# Side-chain changes in a minibinder against the putative HNH nuclease YajD

The target was YajD, a putative HNH nuclease from Bacillota.

Target sequence: MPGKPYRVCNHPGCSQLVKPPARYCAAHQQKEAERRRGQQRHYDRYARNKKAKAFYQSKEWKGPGGARQRALVRDNHICQECLRHGRLTKAVTVHHIKPLLEFWELRLELSNLESVCLPCHNRKGH

The binder was a helical miniprotein of 89 residues.

Starting sequence: SKARQKAVIKTLIEIMISNIRAGEETGPKDIKAFKAQQKEQERKYLELAKLFGVSPKMAAKLLELFSKGMDAVAKGKSASKYIKLLKQQ

Predicted structure:
């Protein structure tokens, strides 16, 4: 019998032989790759949601003298979108003009923040 | 109309109250900077009052109450009295 250049596929219950350095047969290699990509997408989405949630709860955002309050004071608690359309509406939240997670370095920059009312915030999405 | 003007005045009052309460929450550390910001807010409020058709007499009354509320904040005192008076307009 030739030396041991072959091993059994690492997928549980598979008896296919594979040549090192491969660890899976062709079918299970593809299945394992798809599984890893799916796990990575799920983990990335989870991490992004956690990062954003932590930011909005942070002292630098919502605390006294934080960026949210500084934007509201700059904007006189007036919805800037409504004001551009000739309406006087109280702002209730602060919107990131460039998206928070994609432009993380701008998360506290007042030039990237705009005070808005709830309807305008909902129309703009995140 | 009367209903439209009442709504504008109510909104302006709510905005003024929100700025007074923001000052109370942060507590001014630099009084010169705080007073400069107050003057700019008052200029903006007068501009908005004119733009949205609030009478000069009403605008002056609201600005007086706002200014007194902000002065109380600058002194580390409660602005609750002036917030109440604003709500009664």
């Amino acid at each position: 019998m030739p030396g041991k250049p072959y091993r059994v596929c690492n997928h549980p219950g598979c008896s296919q032989l594979v040549k090192p350095p491969a660890r899976y047969c062709a079918a299970h290699q593809q299945k394992e790759a798809e599984r890893r990509r799916g796990q990575q997408r799920h983990y990335d989405r989870y991490a992004r949601n956690k990062k954003a949630k932590a930011f909005y709860q942070s002292k630098e955002w919502k605390g006294p003298g934080g960026a949210r309050q500084r934007a509201l004071v700059r904007d006189n608690h007036i919805c800037q979108e409504c004001l551009r359309h000739g309406r006087l509406t109280k702002a209730v939240t602060v919107h990131h003009i460039k998206p928070l997670l994609e432009f993380w370095e701008l998360r506290l920059e007042l030039s990237n923040l705009e005070s808005v009312c709830l309807p305008c915030h909902n129309r703009k999405g995140h | 109309s009367k209903a439209r003007q009442k709504a504008v005045i109510k909104t302006l009052i709510e905005i003024m109250i929100s700025n007074i309460r923001a000052g109370e929450e942060t507590g001014p550390k630099d009084i010169k900077a705080f007073k400069a910001q107050q003057k700019e807010q008052e200029r903006k409020y007068l501009e908005l009052a004119k733009l949205f058709g609030v009478s000069p007499k009403m605008a002056a009354k609201l600005l007086e109450l706002f200014s007194k509320g902000m002065d109380a904040v600058a002194k580390g005192k409660s602005a609750s009295k002036y917030i109440k008076l604003l709500k009664q307009q």

The site on YajD consisted mostly of loop residues, namely Pro64, Gly65, Asn76 to Ile78 and Gly86 to Lys90, together with the helical residues Gln69, Val73, Arg74 and Leu83. The binder faced it with its first two helices. Every structure and binding outcome described here came from computation, and none from measurement. Each mutant was made from, and compared with, the best design at that point, termed the parent.

(1) The S18D change, in the binder's first helix, probably made no real difference to predicted affinity. Ser18 had rested against target His77 and hydrogen-bonded to target Lys90. Aspartate touched both and formed a salt bridge with the lysine, while binder Asn19 lost its hydrogen bond to the backbone of target Asn76. The cost of stripping water from a carboxylate may have offset the new charge pair. Serine was retained.

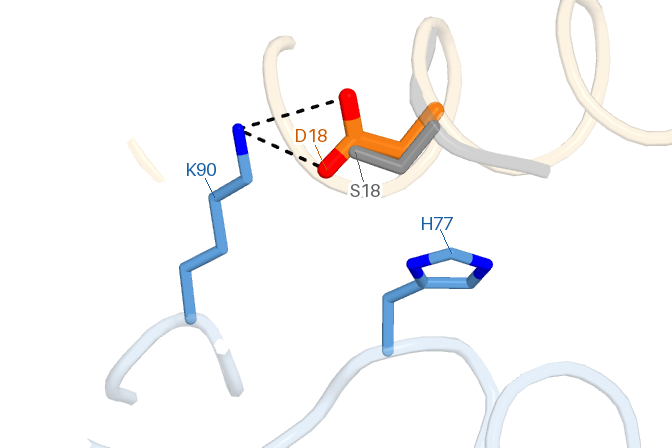
The S18D change beside target His77 and Lys90, with the old side chain in gray, the new one in orange and target residues in blue. Dashes in these pictures mark polar contacts in a single prediction; the text follows the consensus of the predictions, so the two can differ.

(2) With T11I, also in the first helix, computed affinity for the target was maintained. Threonine had contacted target Leu88 and Thr89, whereas isoleucine kept only Leu88. Binder Lys44 and Tyr45 came against target Asn76, but binder Asn19 lost its hold on that residue and binder Ile15 left target Leu88. The contacts seemed to have been redistributed without net benefit, and the parent was kept.

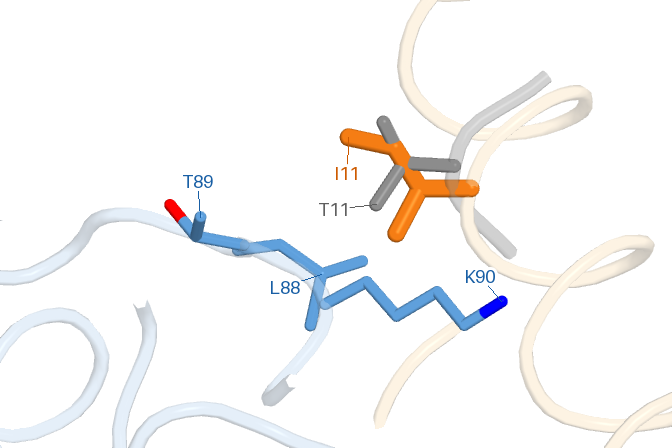
The T11I change with target Leu88, Thr89 and Lys90.

(3) In the L51R mutant, predicted recognition of the target was improved over the parent. Leu51, in the binder's second helix, had made no consistent contact with YajD. Arginine hydrogen-bonded to the backbone of target Leu83, although binder Asn19 lost its bond to the backbone of target Asn76. A long polar side chain plausibly suited this edge of the interface better than leucine did. L51R was carried forward.

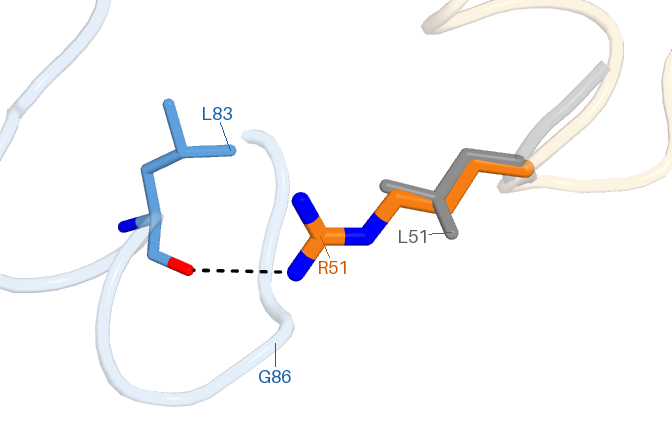
The L51R change with target Leu83 and Gly86.

(4) Relative to the parent, S18K was predicted to be detrimental to binding. The new lysine lay against target His77 and Lys90 but lacked the serine's hydrogen bond. Several gains on the binder failed to compensate: Glu14 formed a salt bridge with target Lys90, Leu12 met target Leu88, and Arg51 leaned on target Leu83. Placing a positive charge beside the target's lysine was a likely cost, and the change was dropped.

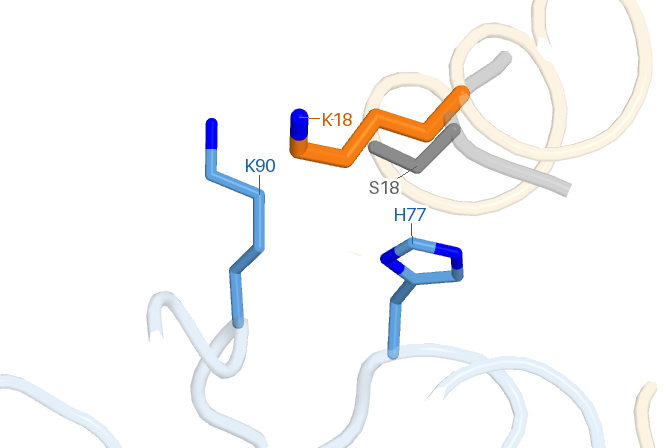
The S18K change with target His77 and Lys90.

(5) According to the prediction, the R51M mutant bound the target less well than the parent. Methionine only grazed target Leu83, whose backbone had accepted a hydrogen bond from arginine. Although long and flexible, the methionine side chain has neither a charge nor a hydrogen-bond donor, which may have mattered in this parent. Arginine stayed.

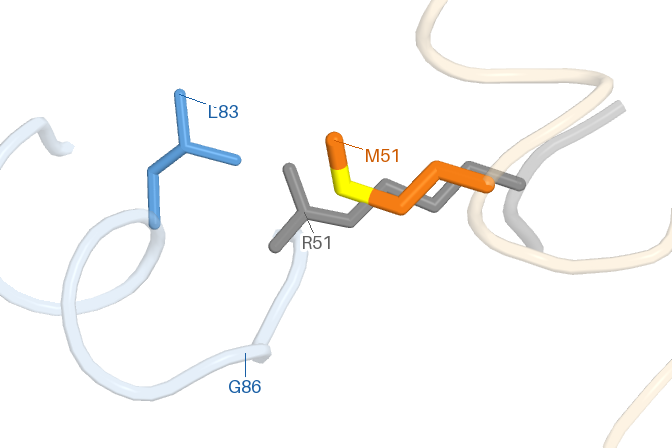
The R51M change with target Leu83 and Gly86.

(6) The N19S change, in the first helix, probably brought a gain in affinity, as modelled. Asparagine had hydrogen-bonded to target His77, whereas serine made only marginal contact with it. The contacts did not explain the gain, although a smaller polar residue might have fitted more easily against the target loop. N19S joined L51R in the parent.

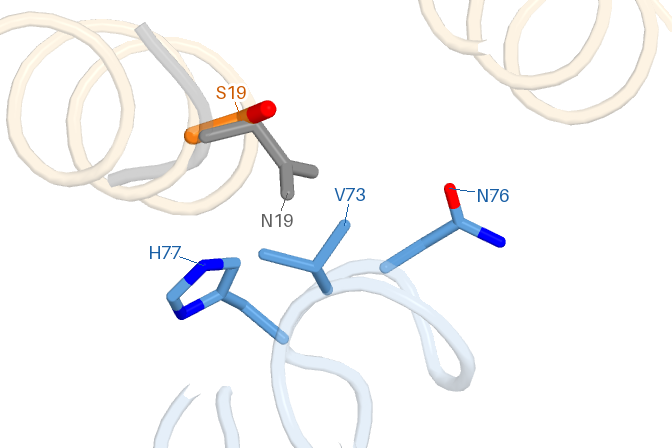
The N19S change with target Val73, Asn76 and His77.

(7) With E14L, predicted affinity stayed about level. Both glutamate and leucine at this first-helix position merely brushed target Lys90, and the mutant lost the hydrogen bond between binder Ser18 and that lysine. Neither the negative charge nor that bond therefore appeared indispensable. The change was not kept.

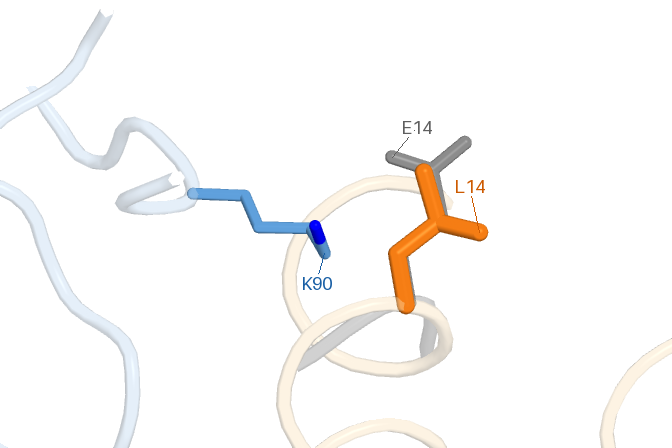
The E14L change with target Lys90.

(8) In the K44H mutant, modelled recognition of the target was poorer than in the parent. Lys44, in the binder's second helix, had lain against target Asn76. Histidine preserved that contact and added a hydrogen bond to the same residue, so the contacts offered no clear reason for the loss. A rigid ring may have been harder to accommodate than a flexible chain. Lysine was retained.

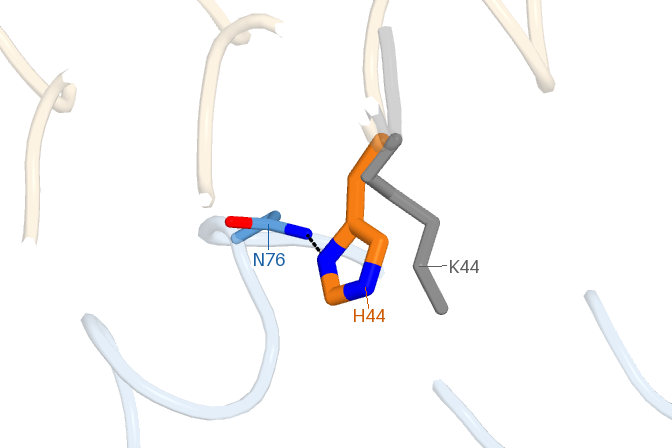
The K44H change with target Asn76.

(9) S18K, now made in the parent carrying N19S, was expected from the model to be detrimental to binding. As before, the hydrogen bond to target Lys90 disappeared, while binder Glu14 paired with that lysine and binder Leu12 reached target Leu88. The same result in two backgrounds suggested that a long, positive side chain was poorly suited to this position. The parent stood.

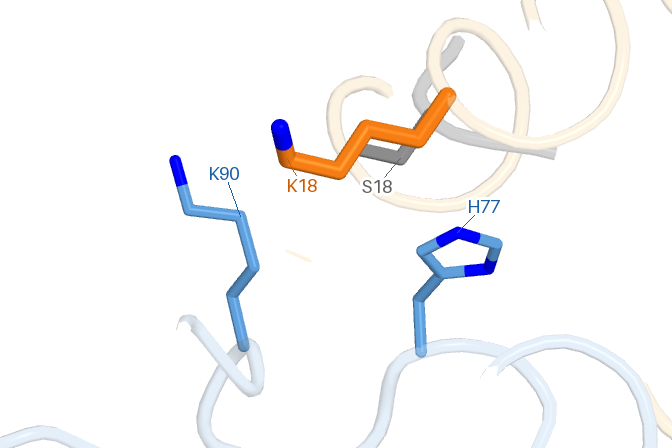
The S18K change beside target His77 and Lys90.

(10) According to the prediction, the T26V mutant bound about as well as the parent. Threonine and valine are similar in shape, and at this first-helix position each only skimmed target Gly65 and Gln69. Binder Glu25 gained a hydrogen bond to target Gln69, while binder Lys44 lost contact with target Asn76. The threonine hydroxyl seemed to contribute little, and the change was not adopted.

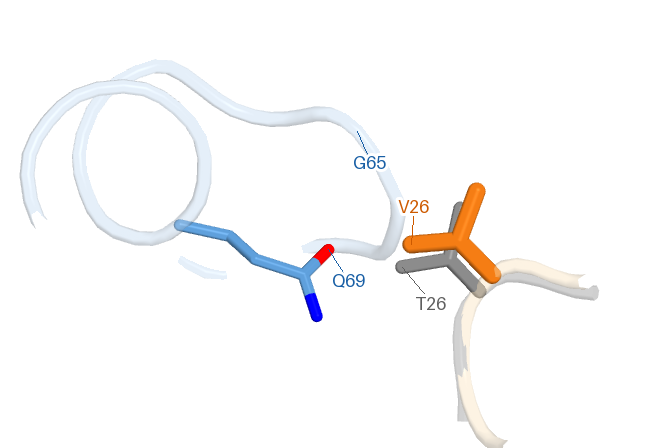
The T26V change with target Gly65 and Gln69.

(11) The K87E change probably had no real effect on computed affinity. The position lay in the binder's fourth helix, where neither lysine nor glutamate made lasting contact with YajD. Its separation from the interface presumably explained why even a reversal of charge was tolerated. The parent was unchanged.

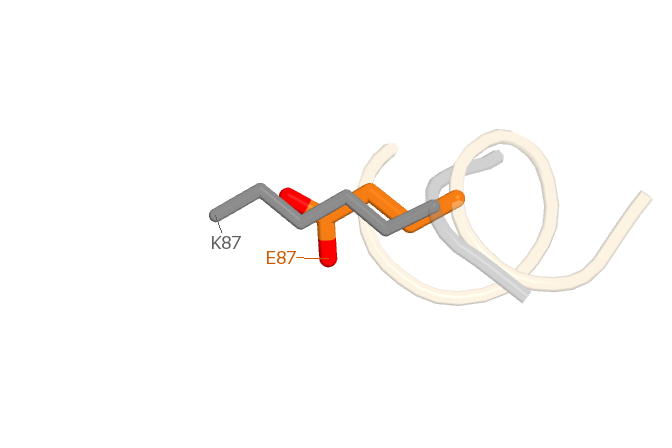
The K87E change, with no target residue near enough to be drawn.

(12) With I15A, predicted affinity for the target was greatly improved. Ile15, in the binder's first helix, had contacted target His77, Ile78 and Lys90, of which alanine retained only His77. Binder Leu48 also lost contact with target Ile78. However, binder Thr11 and Glu14 now settled against target Lys90, and binder Leu12 against target Leu88. One interpretation was that the branched isoleucine had held the helix away from the target loops, whereas alanine, which is small and favors helix formation, let its neighbors engage. I15A was carried forward with N19S and L51R.

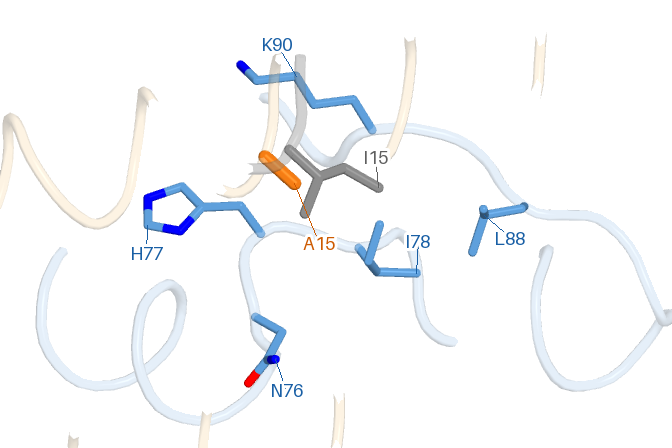
The I15A change with target Asn76, His77, Ile78, Leu88 and Lys90.

(13) Relative to this new parent, T11I was predicted to be neutral for binding. Isoleucine reproduced the threonine's contacts with target Leu88, Thr89 and Lys90, and binder Val8 gained one with target Leu88. Threonine and isoleucine both branch at the beta carbon, so shape may have counted for more than polarity here. Threonine remained.

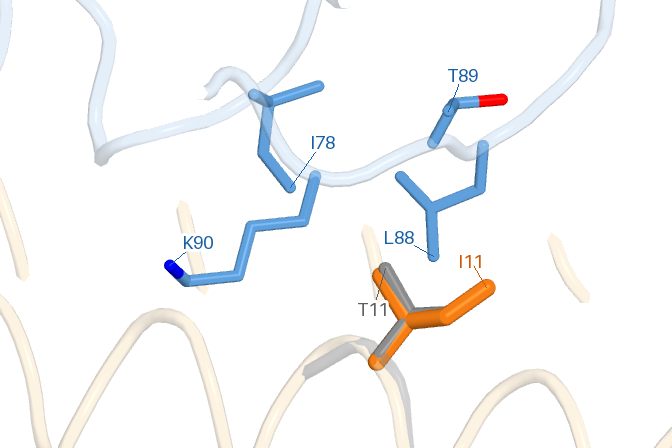
The T11I change with target Ile78, Leu88, Thr89 and Lys90.

(14) In the prediction, the K44A mutant bound much as the parent did. Binder Lys44 had by now acquired a hydrogen bond to the backbone of target Arg74, alongside its contact with target Asn76. Alanine lost the bond and scarcely reached the asparagine, with which binder Gln41 also lost its packing and backbone hydrogen bond. These interactions apparently added little net stability. The change was not kept.

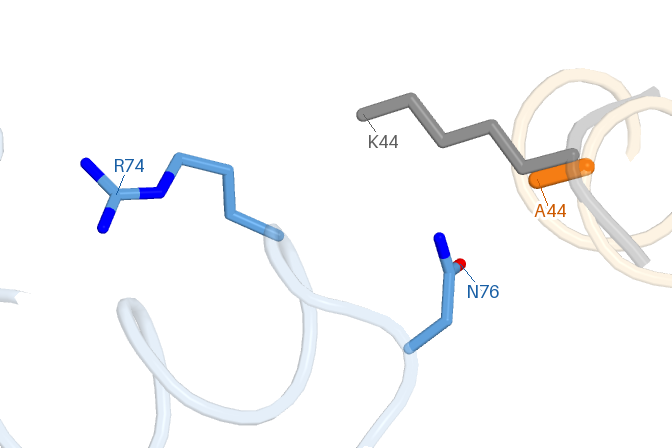
The K44A change with target Arg74 and Asn76.

(15) The T11W change probably caused a loss of modelled affinity. Tryptophan still contacted target Leu88, Thr89 and Lys90, and binder Ala15 newly touched target Ile78. However, target Lys90 lost both its packing with binder Glu14 and its hydrogen bond with binder Ser18. The bulky indole may have disturbed the seating of the first helix along the loop, and threonine was retained.

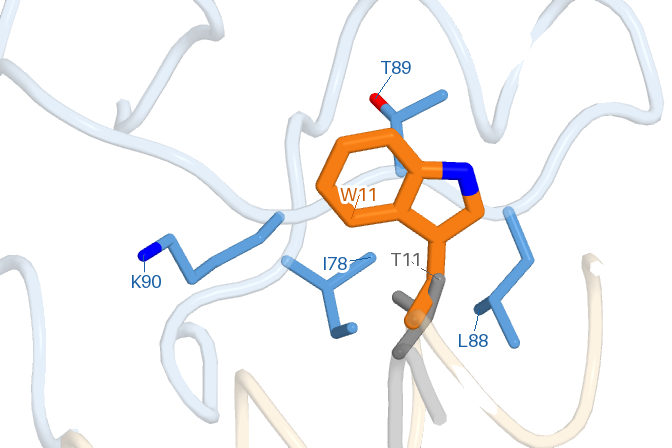
The T11W change with target Ile78, Leu88, Thr89 and Lys90.

(16) With R51I, computed affinity was maintained. Isoleucine gave up the hydrogen bond to the backbone of target Leu83 and made no persistent contact in its place. That bond alone therefore could not account for the earlier advantage of arginine over leucine and methionine. The position may have mattered less after N19S and I15A, but no mutant isolated this possibility. Arginine stayed.

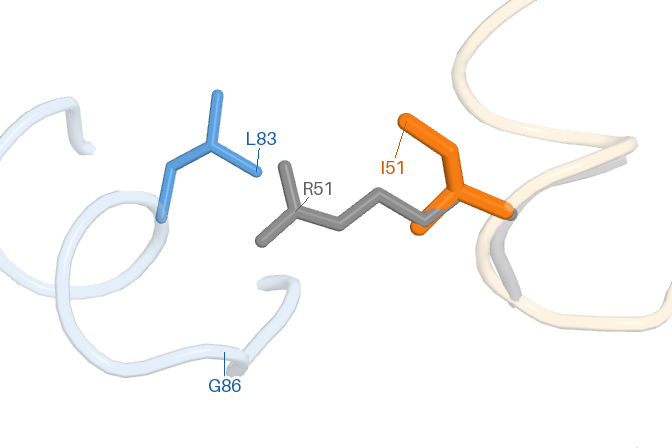
The R51I change with target Leu83 and Gly86.

(17) In the K44S mutant, predicted recognition of the target was about equal to that of the parent. Serine lacked the lysine's bond to the backbone of target Arg74 and only grazed target Asn76, against which binder Gln41 no longer rested. Together with K44A, this suggested that the earlier penalty for histidine arose from introducing the ring more than from removing lysine, although the parents differed. Lysine was kept.

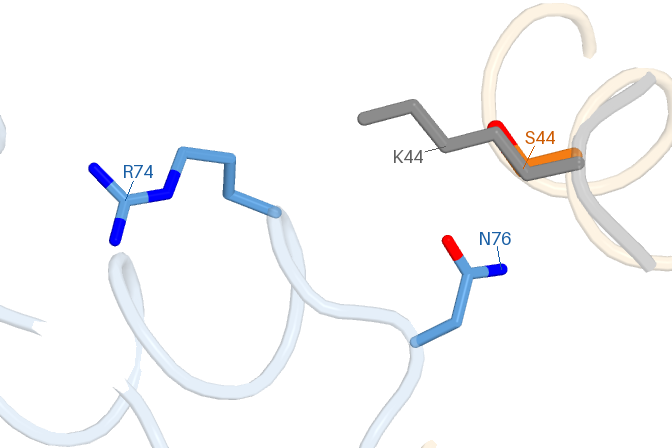
The K44S change with target Arg74 and Asn76.

(18) E14Q was likely, on the model's evidence, to be neutral for binding. Glutamine lay against target Lys90 just as glutamate had. Because the two are close in size but differ in charge, electrostatic attraction seemed to add little to this contact. The parent was retained.

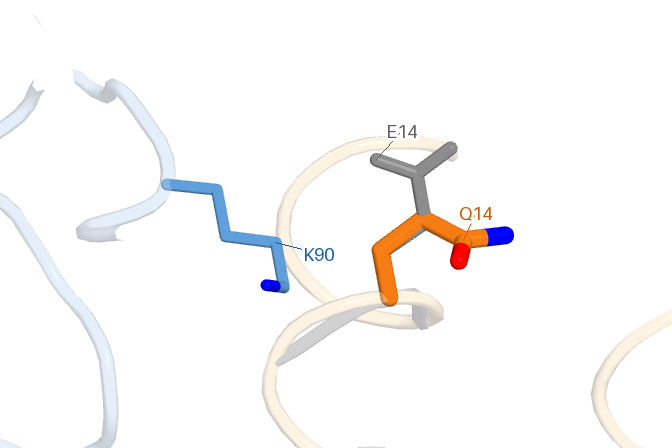
The E14Q change with target Lys90.

(19) According to the prediction, the T26N mutant bound essentially no differently from the parent. Threonine had made glancing contacts with target Pro64, Gly65 and Gln69, whereas asparagine sat more firmly against the proline alone. As with valine, the position appeared too peripheral to have much influence, and the change was not adopted.

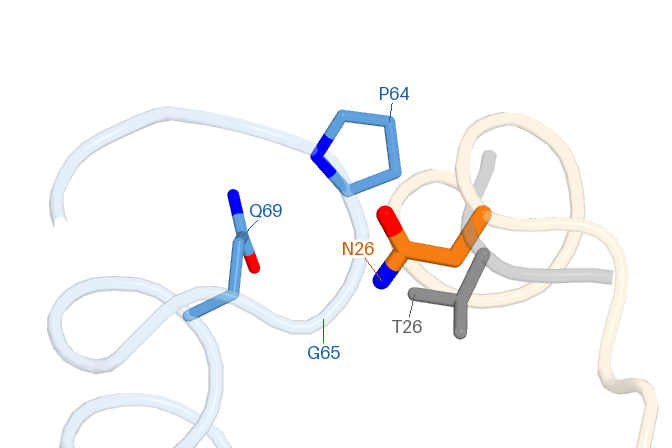
The T26N change with target Pro64, Gly65 and Gln69.

The best design overall combined I15A, N19S and L51R. It was predicted to bind far better than the starting design, and its interface was modelled with confidence.

Final sequence: SKARQKAVIKTLIEAMISSIRAGEETGPKDIKAFKAQQKEQERKYLELAKRFGVSPKMAAKLLELFSKGMDAVAKGKSASKYIKLLKQQ

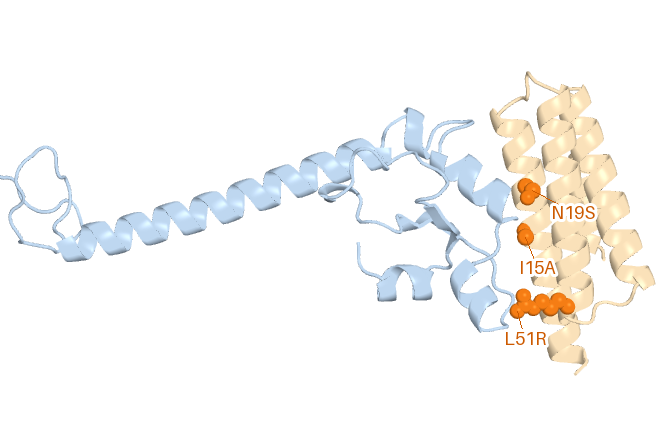
The whole final complex, with the target in pale blue, the binder in pale orange and the side chains that differ from the start as orange spheres.

Taken together, the predictions favored a binder with two helices fitted against the loops of YajD. On the binder's first helix, Thr11, Leu12 and Glu14 covered the target stretch from Leu88 to Lys90, while Ala15, Ser18 and Ser19 gathered around target His77. In the final model, binder Ser18 hydrogen-bonded to target Lys90 and binder Ser19 to target His77, and binder Ala22 and Glu25 reached target Gln69 and Pro64, respectively. On the binder's second helix, Gln37, Gln41, Lys44 and Tyr45 met the target's Val73, Arg74 and Asn76, partly through hydrogen bonds to their backbone. Binder Leu48 and Phe52 supplied hydrophobic packing against target Leu83 and Leu88, although neither position was varied.

The clearest predicted preference was for small binder side chains facing target His77: alanine at position 15 above all, serine at 19, and serine or aspartate at 18. Position 11 suited a moderately sized, beta-branched residue. Arginine was favored over leucine and methionine at 51, although isoleucine matched it in the final background. Binder positions 14, 26 and 87 tolerated the changes tried, and position 44 accepted lysine, alanine or serine. The predictions argued against isoleucine at 15, asparagine at 19, lysine at 18, tryptophan at 11 and histidine at 44, even though each of these side chains made contact with the target.